Designing a minibinder against a BrnT family toxin

The target is a BrnT family toxin from Pseudomonadota.

Target sequence: MEIDYDPAKNAKNLRERGLSFDSVVDFDFSTAMFVIDTRREYGEVRWRALGQLHGRLHALVFTQTPVGVRVISFRKANRREVQRYEQATQP

Starting binder sequence: NSRRSLFELLQLILYYNTTGNAEFARDRVREVIERMEREGEKDERVKGQARRLYARLSRAAAAQAQ

Predicted structure:
């Protein structure tokens, strides 16, 4: 899986959040909660995923490419997102 | 290789989230796991993700089948 992104956006995210888009390779998609972004009007599906990275829940926005993903946004999940994830994955 | 397998697993997760067809996705994940075993995949991360996804889809498929 190849990780693609706007290098300037990645540099900003690394500077401001300490989080490189390259670390998406370590994101656990297998236990993530997914929602389709409602702004997919042109055949391009934009996904929002809440999933684990190194023991901490993160929010990832991405699109599919022929060989992987293009990262739009990547950050730690906020409290409401953590609550939503826990409600969806609790027994 | 592990990059190919990770991408296939992602495609199957997204297929399930789009269609709800847990049984089909589960069976495709099982095929990925079997291929990784045949080819001697050493990447524990991709193997762990595949196994967790298989378990999740198996539970969903059982619930759908009644």
């Amino acid at each position: 899986m190849e990780i693609d992104y706007d290098p300037a956006k990645n540099a900003k995210n690394l500077r401001e959040r300490g989080l490189s888009f390259d670390s998406v390779v370590d994101f656990d998609f297998s236990t993530a909660m997914f929602v389709i972004d409602t702004r997919r009007e042109y055949g391009e599906v934009r996904w929002r995923a809440l999933g684990q990275l190194h023991g901490r829940l993160h929010a990832l926005v991405f699109t599919q490419t022929p060989v992987g993903v293009r990262v739009i946004s990547f950050r730690k999940a906020n409290r409401r997102e953590v609550q939503r994830y826990e409600q969806a994955t609790q027994p | 290789n592990s990059r190919r397998s990770l991408f296939e697993l992602l495609q199957l997760i997204l297929y399930y989230n789009t269609t709800g067809n847990a049984e089909f996705a589960r069976d495709r994940v099982r095929e990925v796991i079997e291929r990784m075993e045949r080819e001697g995949e050493k990447d524990e991360r991709v193997k762990g993700q595949a196994r967790r996804l298989y378990a999740r889809l198996s539970r969903a498929a059982a619930a759908q089948a009644q």

All structures and effects on binding described here are computed, not measured.

1. The first design changes binder Leu14 to Ile and Arg52 to Ile. Leu14, on helix 1, lies against the target's Phe34, Trp47, Phe62 and Gln64. Arg52, on helix 3, forms a salt bridge with target Asp28, hydrogen-bonds to Ser30 and touches Thr31. Predicted affinity falls, so the starting binder remains the current lead. Ile14 misses target Phe34, toward which binder Leu10 shifts from Phe62, and Ile52 keeps only Thr31. Poorer hydrophobic fit or the lost polar bonds could be responsible.

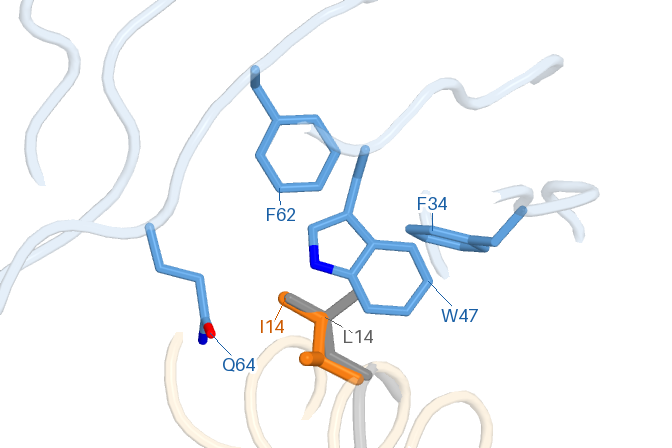
Leu14 to Ile, with the old side chain gray, the new one orange, and target Phe34, Trp47, Phe62 and Gln64 blue. Throughout, dashed lines are the polar contacts of just the one model drawn; the description keeps to bonds found in a majority of the models.

2. Next come Phe7 to His and Asn17 to Thr, both on helix 1. Phe7 rests on target Met1, Pro66, Val67 and Gly68, and Asn17 on target Phe34 and Trp47. Predicted affinity rises, and this becomes the current lead. His7 gives up Pro66 but hydrogen-bonds to the Gly68 backbone, while Thr17 offers the same aromatic rings a less polar surface. Binder Thr18 also reaches target Trp47, and binder Gln49 bonds to the backbone of target Phe29. Either change could account for the gain.

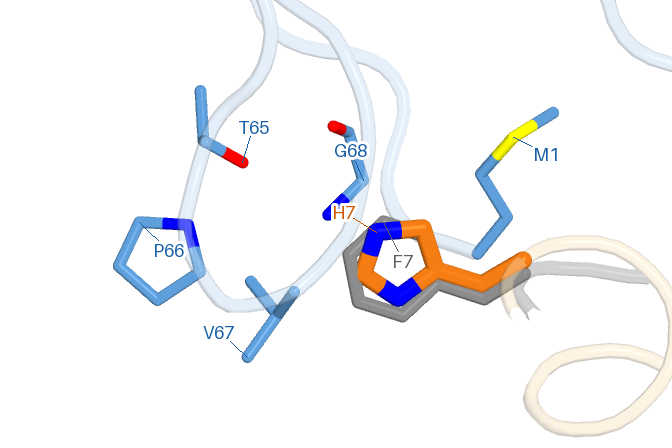
Phe7 to His beside target Met1 and the stretch from Thr65 to Gly68.

3. This design pairs His7 to Phe with Arg45 to Ser. His7 holds the hydrogen bond to target Gly68, and Arg45, on helix 3, a salt bridge to target Asp26. The pair is predicted to be tolerated, and the current lead stays. Phe7 trades the hydrogen bond for contact with target Pro66, and Ser45 has no stable partner. Unless the effects cancel, neither lost bond matters much, hinting that Thr17 supplies the previous gain.

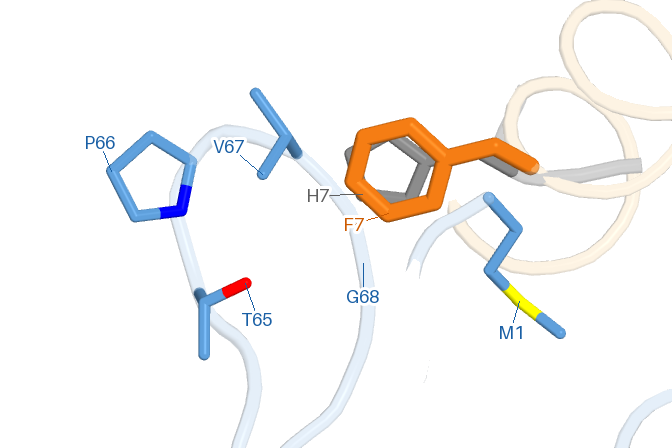
His7 to Phe among target Met1, Pro66, Val67 and Gly68.

4. Arg45 to Ser now accompanies Ala61 to Val. Arg45 pairs with target Asp26, while Ala61, further along helix 3, makes no lasting contact. Predicted affinity is essentially unchanged, and neither change is kept. Neither new side chain engages the target, again suggesting that this salt bridge is dispensable, perhaps because water competes well for both charges.

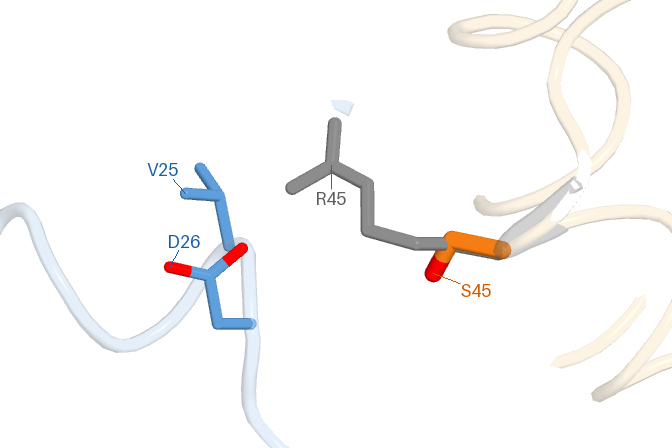
Arg45 to Ser opposite target Val25 and Asp26.

5. On helix 1, the changes are Arg3 to Gly and Gln11 to Ser. Arg3 shares a backbone-to-backbone hydrogen bond with target Met1, and Gln11 grazes target Gln64. The design comes out level in the prediction and is not carried forward. Gly3 preserves the backbone bond, which needs no side chain and may explain the tolerance. Ser11 hydrogen-bonds to Gln64, and binder His7 adds a bond to the target's Thr65 backbone and contact with Pro66, without net benefit.

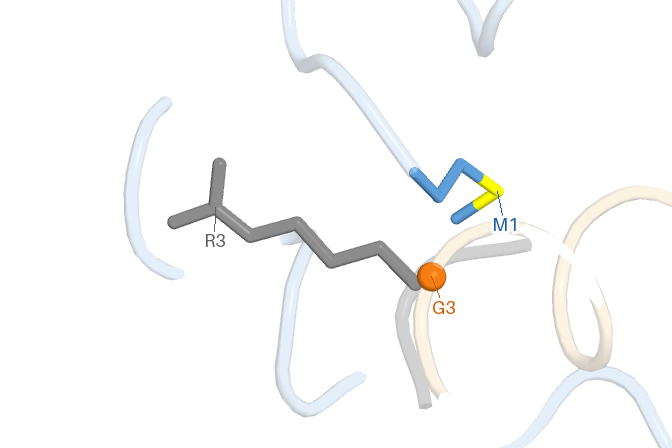
Arg3 to Gly next to target Met1.

6. Helix 3 receives Arg52 to Glu and Arg56 to Glu. Arg52 engages target Asp28, Ser30 and Thr31, and Arg56 hydrogen-bonds to the backbone of target Ser30 and Ala32. The combination is predicted to be severely damaging, and the binder can no longer be placed reliably. Glutamate would probably be repelled by Asp28 and cannot donate hydrogen bonds to backbone carbonyls, though the cost at each position is unresolved.

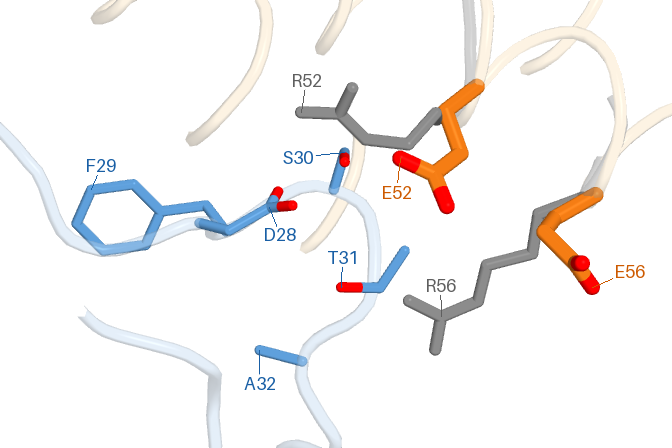
Arg52 to Glu and Arg56 to Glu, superimposed on the earlier design's pose, with target Asp28 through Ala32.

7. Here Leu6 to Trp joins Arg45 to Ala. Leu6, on helix 1, touches target Met1, and Arg45 bridges to target Asp26. Predicted affinity falls steeply, leaving no trustworthy model of the complex. Since serine is tolerated at binder position 45, the tryptophan is the likelier cause; its large ring may not fit beside Met1.

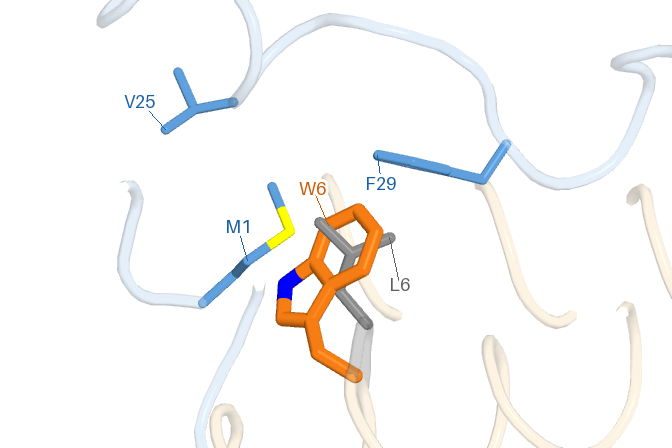
Leu6 to Trp near target Met1, Val25 and Phe29.

8. The next pair is Arg3 to Tyr and Leu53 to Ser. Arg3 bonds through its backbone to target Met1, and Leu53, on helix 3, brushes target Ser30. This design comes out behind the current lead in the prediction. Tyr3 keeps the bond and adds packing against Met1, and Ser53 still skims Ser30, but binder Ile13 loses target Phe29. Removing the leucine may loosen the support between the binder's helices, although the tyrosine cannot be excluded.

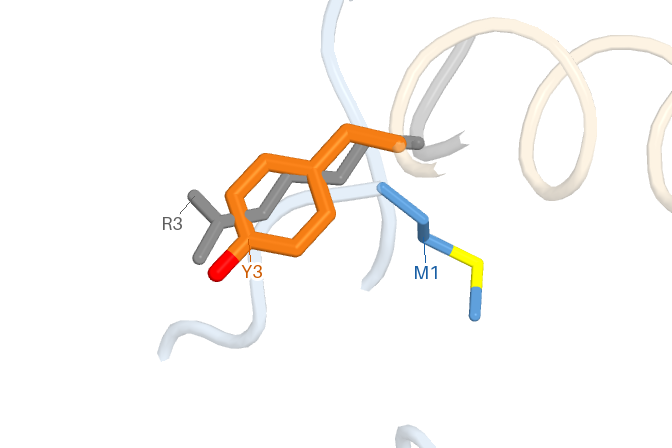
Arg3 to Tyr alongside target Met1.

9. Arg45 to Met is combined with Gln49 to Glu. Arg45 pairs with target Asp26; Gln49, a turn along helix 3, hydrogen-bonds to the target backbone at Phe27 and Phe29 and lies against Asp28 and Ser30. The changes are expected to reduce affinity greatly, and no dependable binding arrangement emerges. Given the tolerance for Ser45, suspicion rests on Glu49, which replaces a hydrogen-bond donor with a negative charge beside an acidic loop.

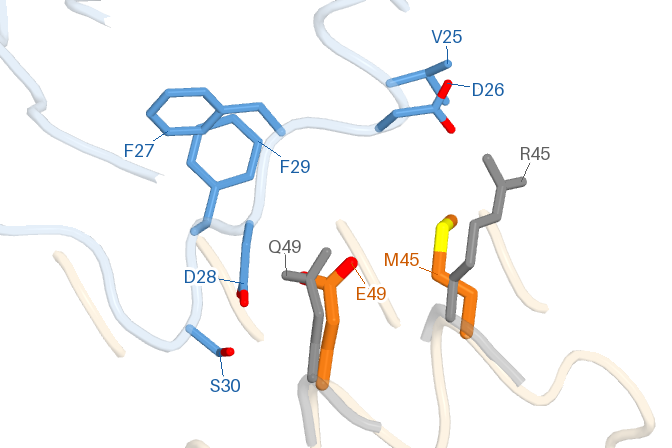
Gln49 to Glu and Arg45 to Met facing target Val25 through Ser30.

10. This design carries Thr17 to Val and Ala50 to Gly. Thr17 sits on target Phe34 and Trp47, while Ala50, on helix 3, has no persistent target contact. Together they are predicted to be advantageous, and both enter the current lead. Val17 meets the same rings with a methyl in place of a hydroxyl, plausibly a better match. Gly50 stays off the target but might adjust helix packing. Binder Arg45 gains target Val25, while binder Leu10 and Ile13 lose target Phe34 and Phe29, respectively.

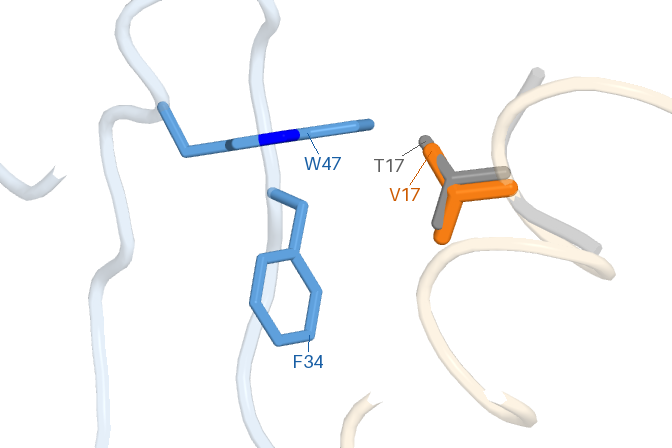
Thr17 to Val against target Phe34 and Trp47.

11. Ser5 to Thr and Tyr16 to Phe alter binder residues that do not consistently touch the target. The design comes out ahead in the prediction and takes over as the current lead. Neither replacement forms a stable contact either, so the interface contacts do not explain the improvement.

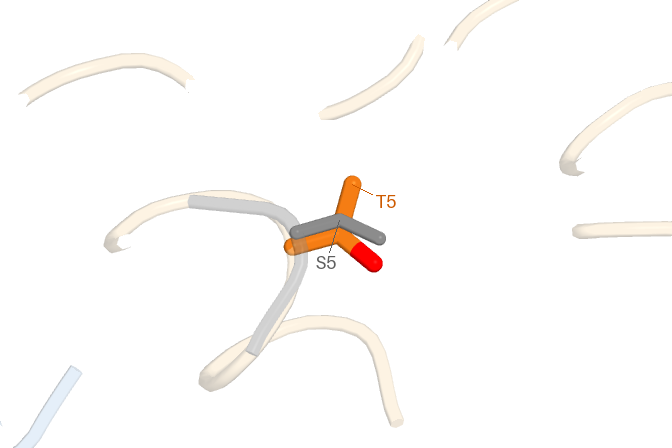
Ser5 to Thr, with no target residue near enough to draw.

12. Leu14 to Phe is tried with Arg52 to Asn. Leu14 nestles among target Phe34, Trp47, Phe62 and Gln64, and Arg52 pairs with target Asp28 and touches Thr31. Predicted affinity falls sharply. Despite its size, Phe14 loses Phe34, and Asn52 retains only Thr31. Binder Ile13 regains target Phe29, while binder Leu53 leaves target Ser30. As in the first design, a reshaped position 14 coincides with a broken salt bridge, so either or both may matter.

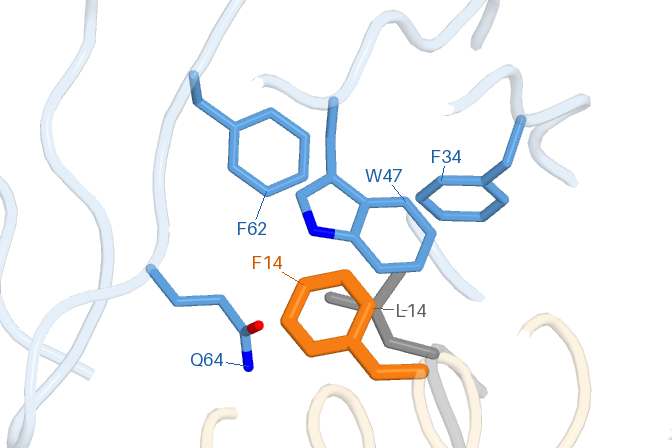
Leu14 to Phe amid target Phe34, Trp47, Phe62 and Gln64.

13. Helix 1 now takes Arg4 to His and Leu10 to Gln. Arg4 only just reaches target Met1, whereas Leu10 presses against target Phe29 and Phe62. The pair is predicted to be damaging. The binder settles in a different orientation, with His4 free of the target and Gln10 touching target Phe34 and bonding to its backbone. A polar amide probably suits the aromatic patch less well than leucine does.

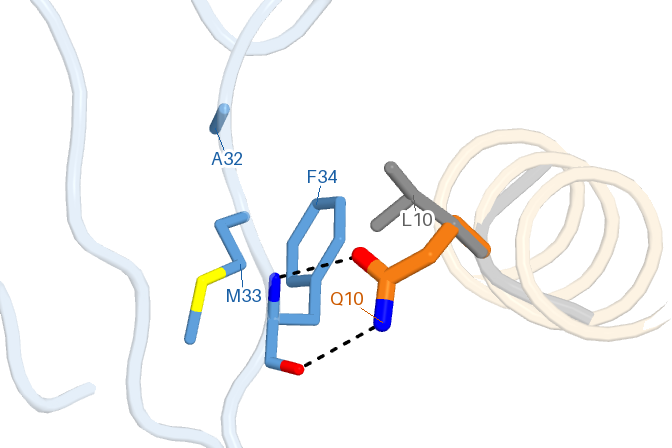
Leu10 to Gln, with the old binder overlaid on the new pose, beside target Ala32, Met33 and Phe34.

14. The changes here are Arg3 to Leu and Gln49 to Lys. Arg3 both hydrogen-bonds to and leans on target Met1; Gln49 bonds to the target's Phe27 backbone and touches Asp28 and Ser30. The prediction puts this design far behind. Leu3 keeps just the backbone-to-backbone bond. Lys49 still bonds to Phe27 but exchanges Asp28 and Ser30 for Phe29, and binder Leu53 also loses Ser30. With glycine tolerated earlier at position 3, the likelier problem is lysine's fit against this loop, despite its complementary charge.

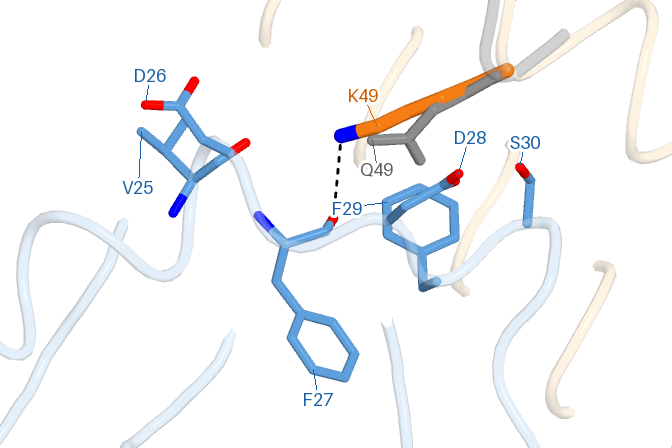
Gln49 to Lys along target Val25 through Ser30.

15. Leu6 to Ile comes with Arg45 to Gln. Leu6 lightly contacts target Met1 and Val25, while Arg45 lies on Val25 and bridges to target Asp26. This is expected to reduce affinity substantially. Ile6 rests on Met1, and Gln45 scarcely reaches Val25 or Asp26. New contacts from binder Leu10 to target Phe34, and from binder Ile13 and Arg52 to target Ser30, do not compensate. Position 6 may need leucine's shape, or Arg45 may matter more now that it also touches Val25.

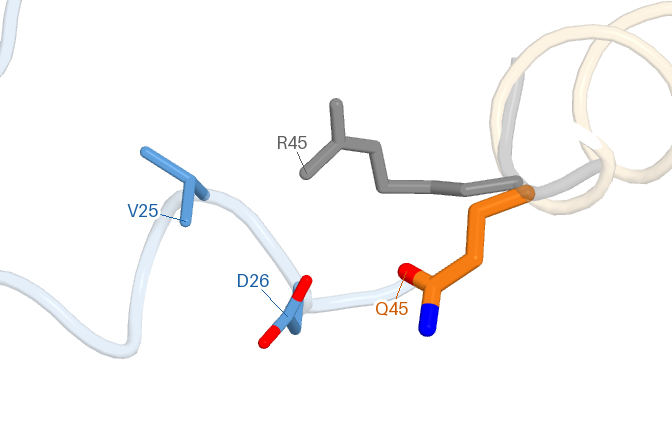
Arg45 to Gln beside target Val25 and Asp26.

16. This design makes Leu10 to Ile and Leu14 to Glu. Between them, the leucines cover target Phe29, Phe34, Trp47, Phe62 and Gln64. The changes are predicted to be highly damaging, and the binder's placement becomes uncertain. Burying a carboxylate among aromatic rings is the most plausible cause, though branching near the backbone at Ile10 may add to it.

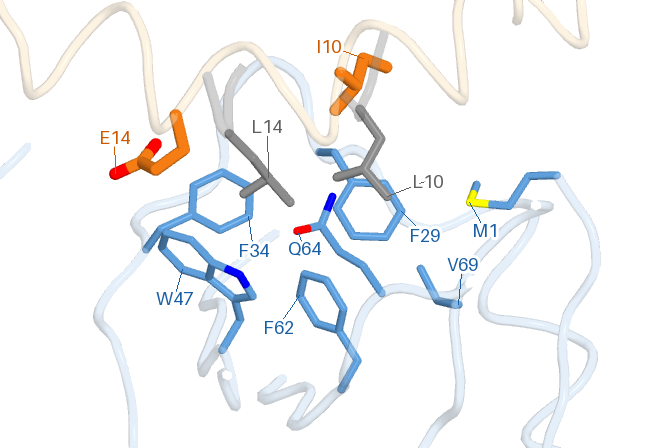
Leu14 to Glu and Leu10 to Ile, superimposed on the earlier design's pose, with target residues including Phe29, Phe34, Trp47 and Phe62.

17. Arg3 to Tyr is paired with His7 to Gln. Arg3 engages target Met1, and His7 fits against target Met1, Val67 and Gly68, bonding to the Gly68 backbone. Predicted affinity falls a long way. Tyr3 keeps the backbone-to-backbone bond and packing with Met1. Gln7 bonds to the target backbone at Pro66 and Gly68 but packs only against Val67. Since histidine and phenylalanine both appear acceptable here, losing the ring may be costly, although Tyr3 also features in an earlier setback.

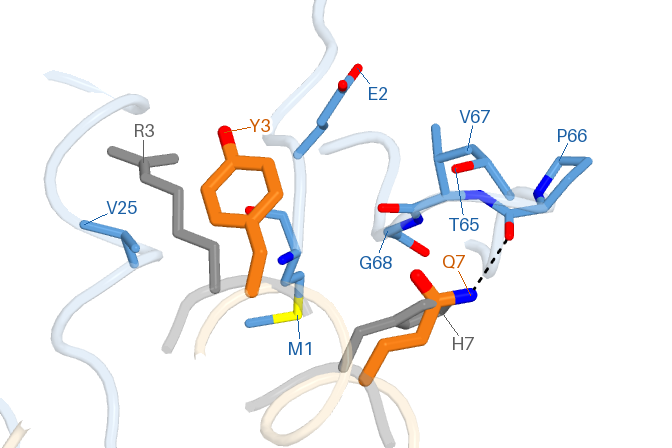
His7 to Gln and Arg3 to Tyr near target Met1, Glu2 and Thr65 through Gly68.

The best overall is design 11, with a confidently modelled interface and a predicted affinity far above that of the starting binder. It carries Ser5 to Thr, Phe7 to His, Tyr16 to Phe, Asn17 to Val (by way of Thr) and Ala50 to Gly.

Final binder sequence: NSRRTLHELLQLILYFVTTGNAEFARDRVREVIERMEREGEKDERVKGQGRRLYARLSRAAAAQAQ

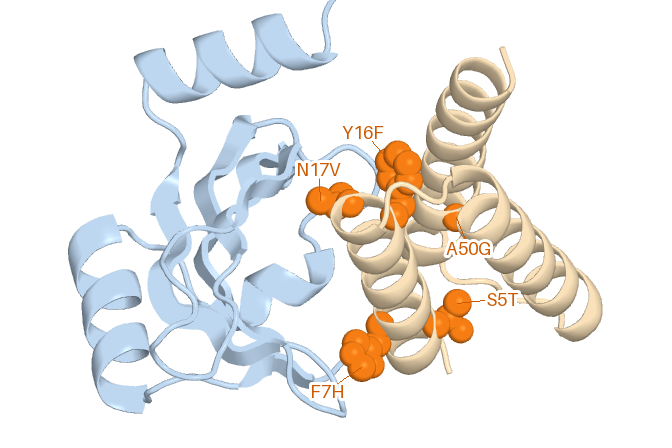
The final complex, with the target pale blue, the binder pale orange and side chains that differ from the start as orange spheres.

The predictions favor a binder whose helix 1 lays aliphatic side chains on the target's aromatic patch: Leu10 on target Phe29 and Phe62, Ile13 on Phe34, Leu14 among Phe34, Trp47 and Phe62, and Val17 on Phe34 and Trp47. Binder position 7 appears to want a ring against target Met1, Val67 and Gly68, while position 3 holds Met1 mainly through its backbone. On helix 3, they favor hydrogen-bond donors facing the target loop from Phe27 to Ala32, with binder Gln49 and Arg56 bonding to its backbone and Arg52 pairing with its Asp28. Binder Arg45 looks replaceable, at least in the earlier lead.

Because the changes come in pairs, the cautions are inferences. The predictions argue against acidic residues facing that loop, lysine at binder position 49, polar or charged side chains at 10 and 14, and reshaping Leu6 or Leu14, even with another hydrophobic residue.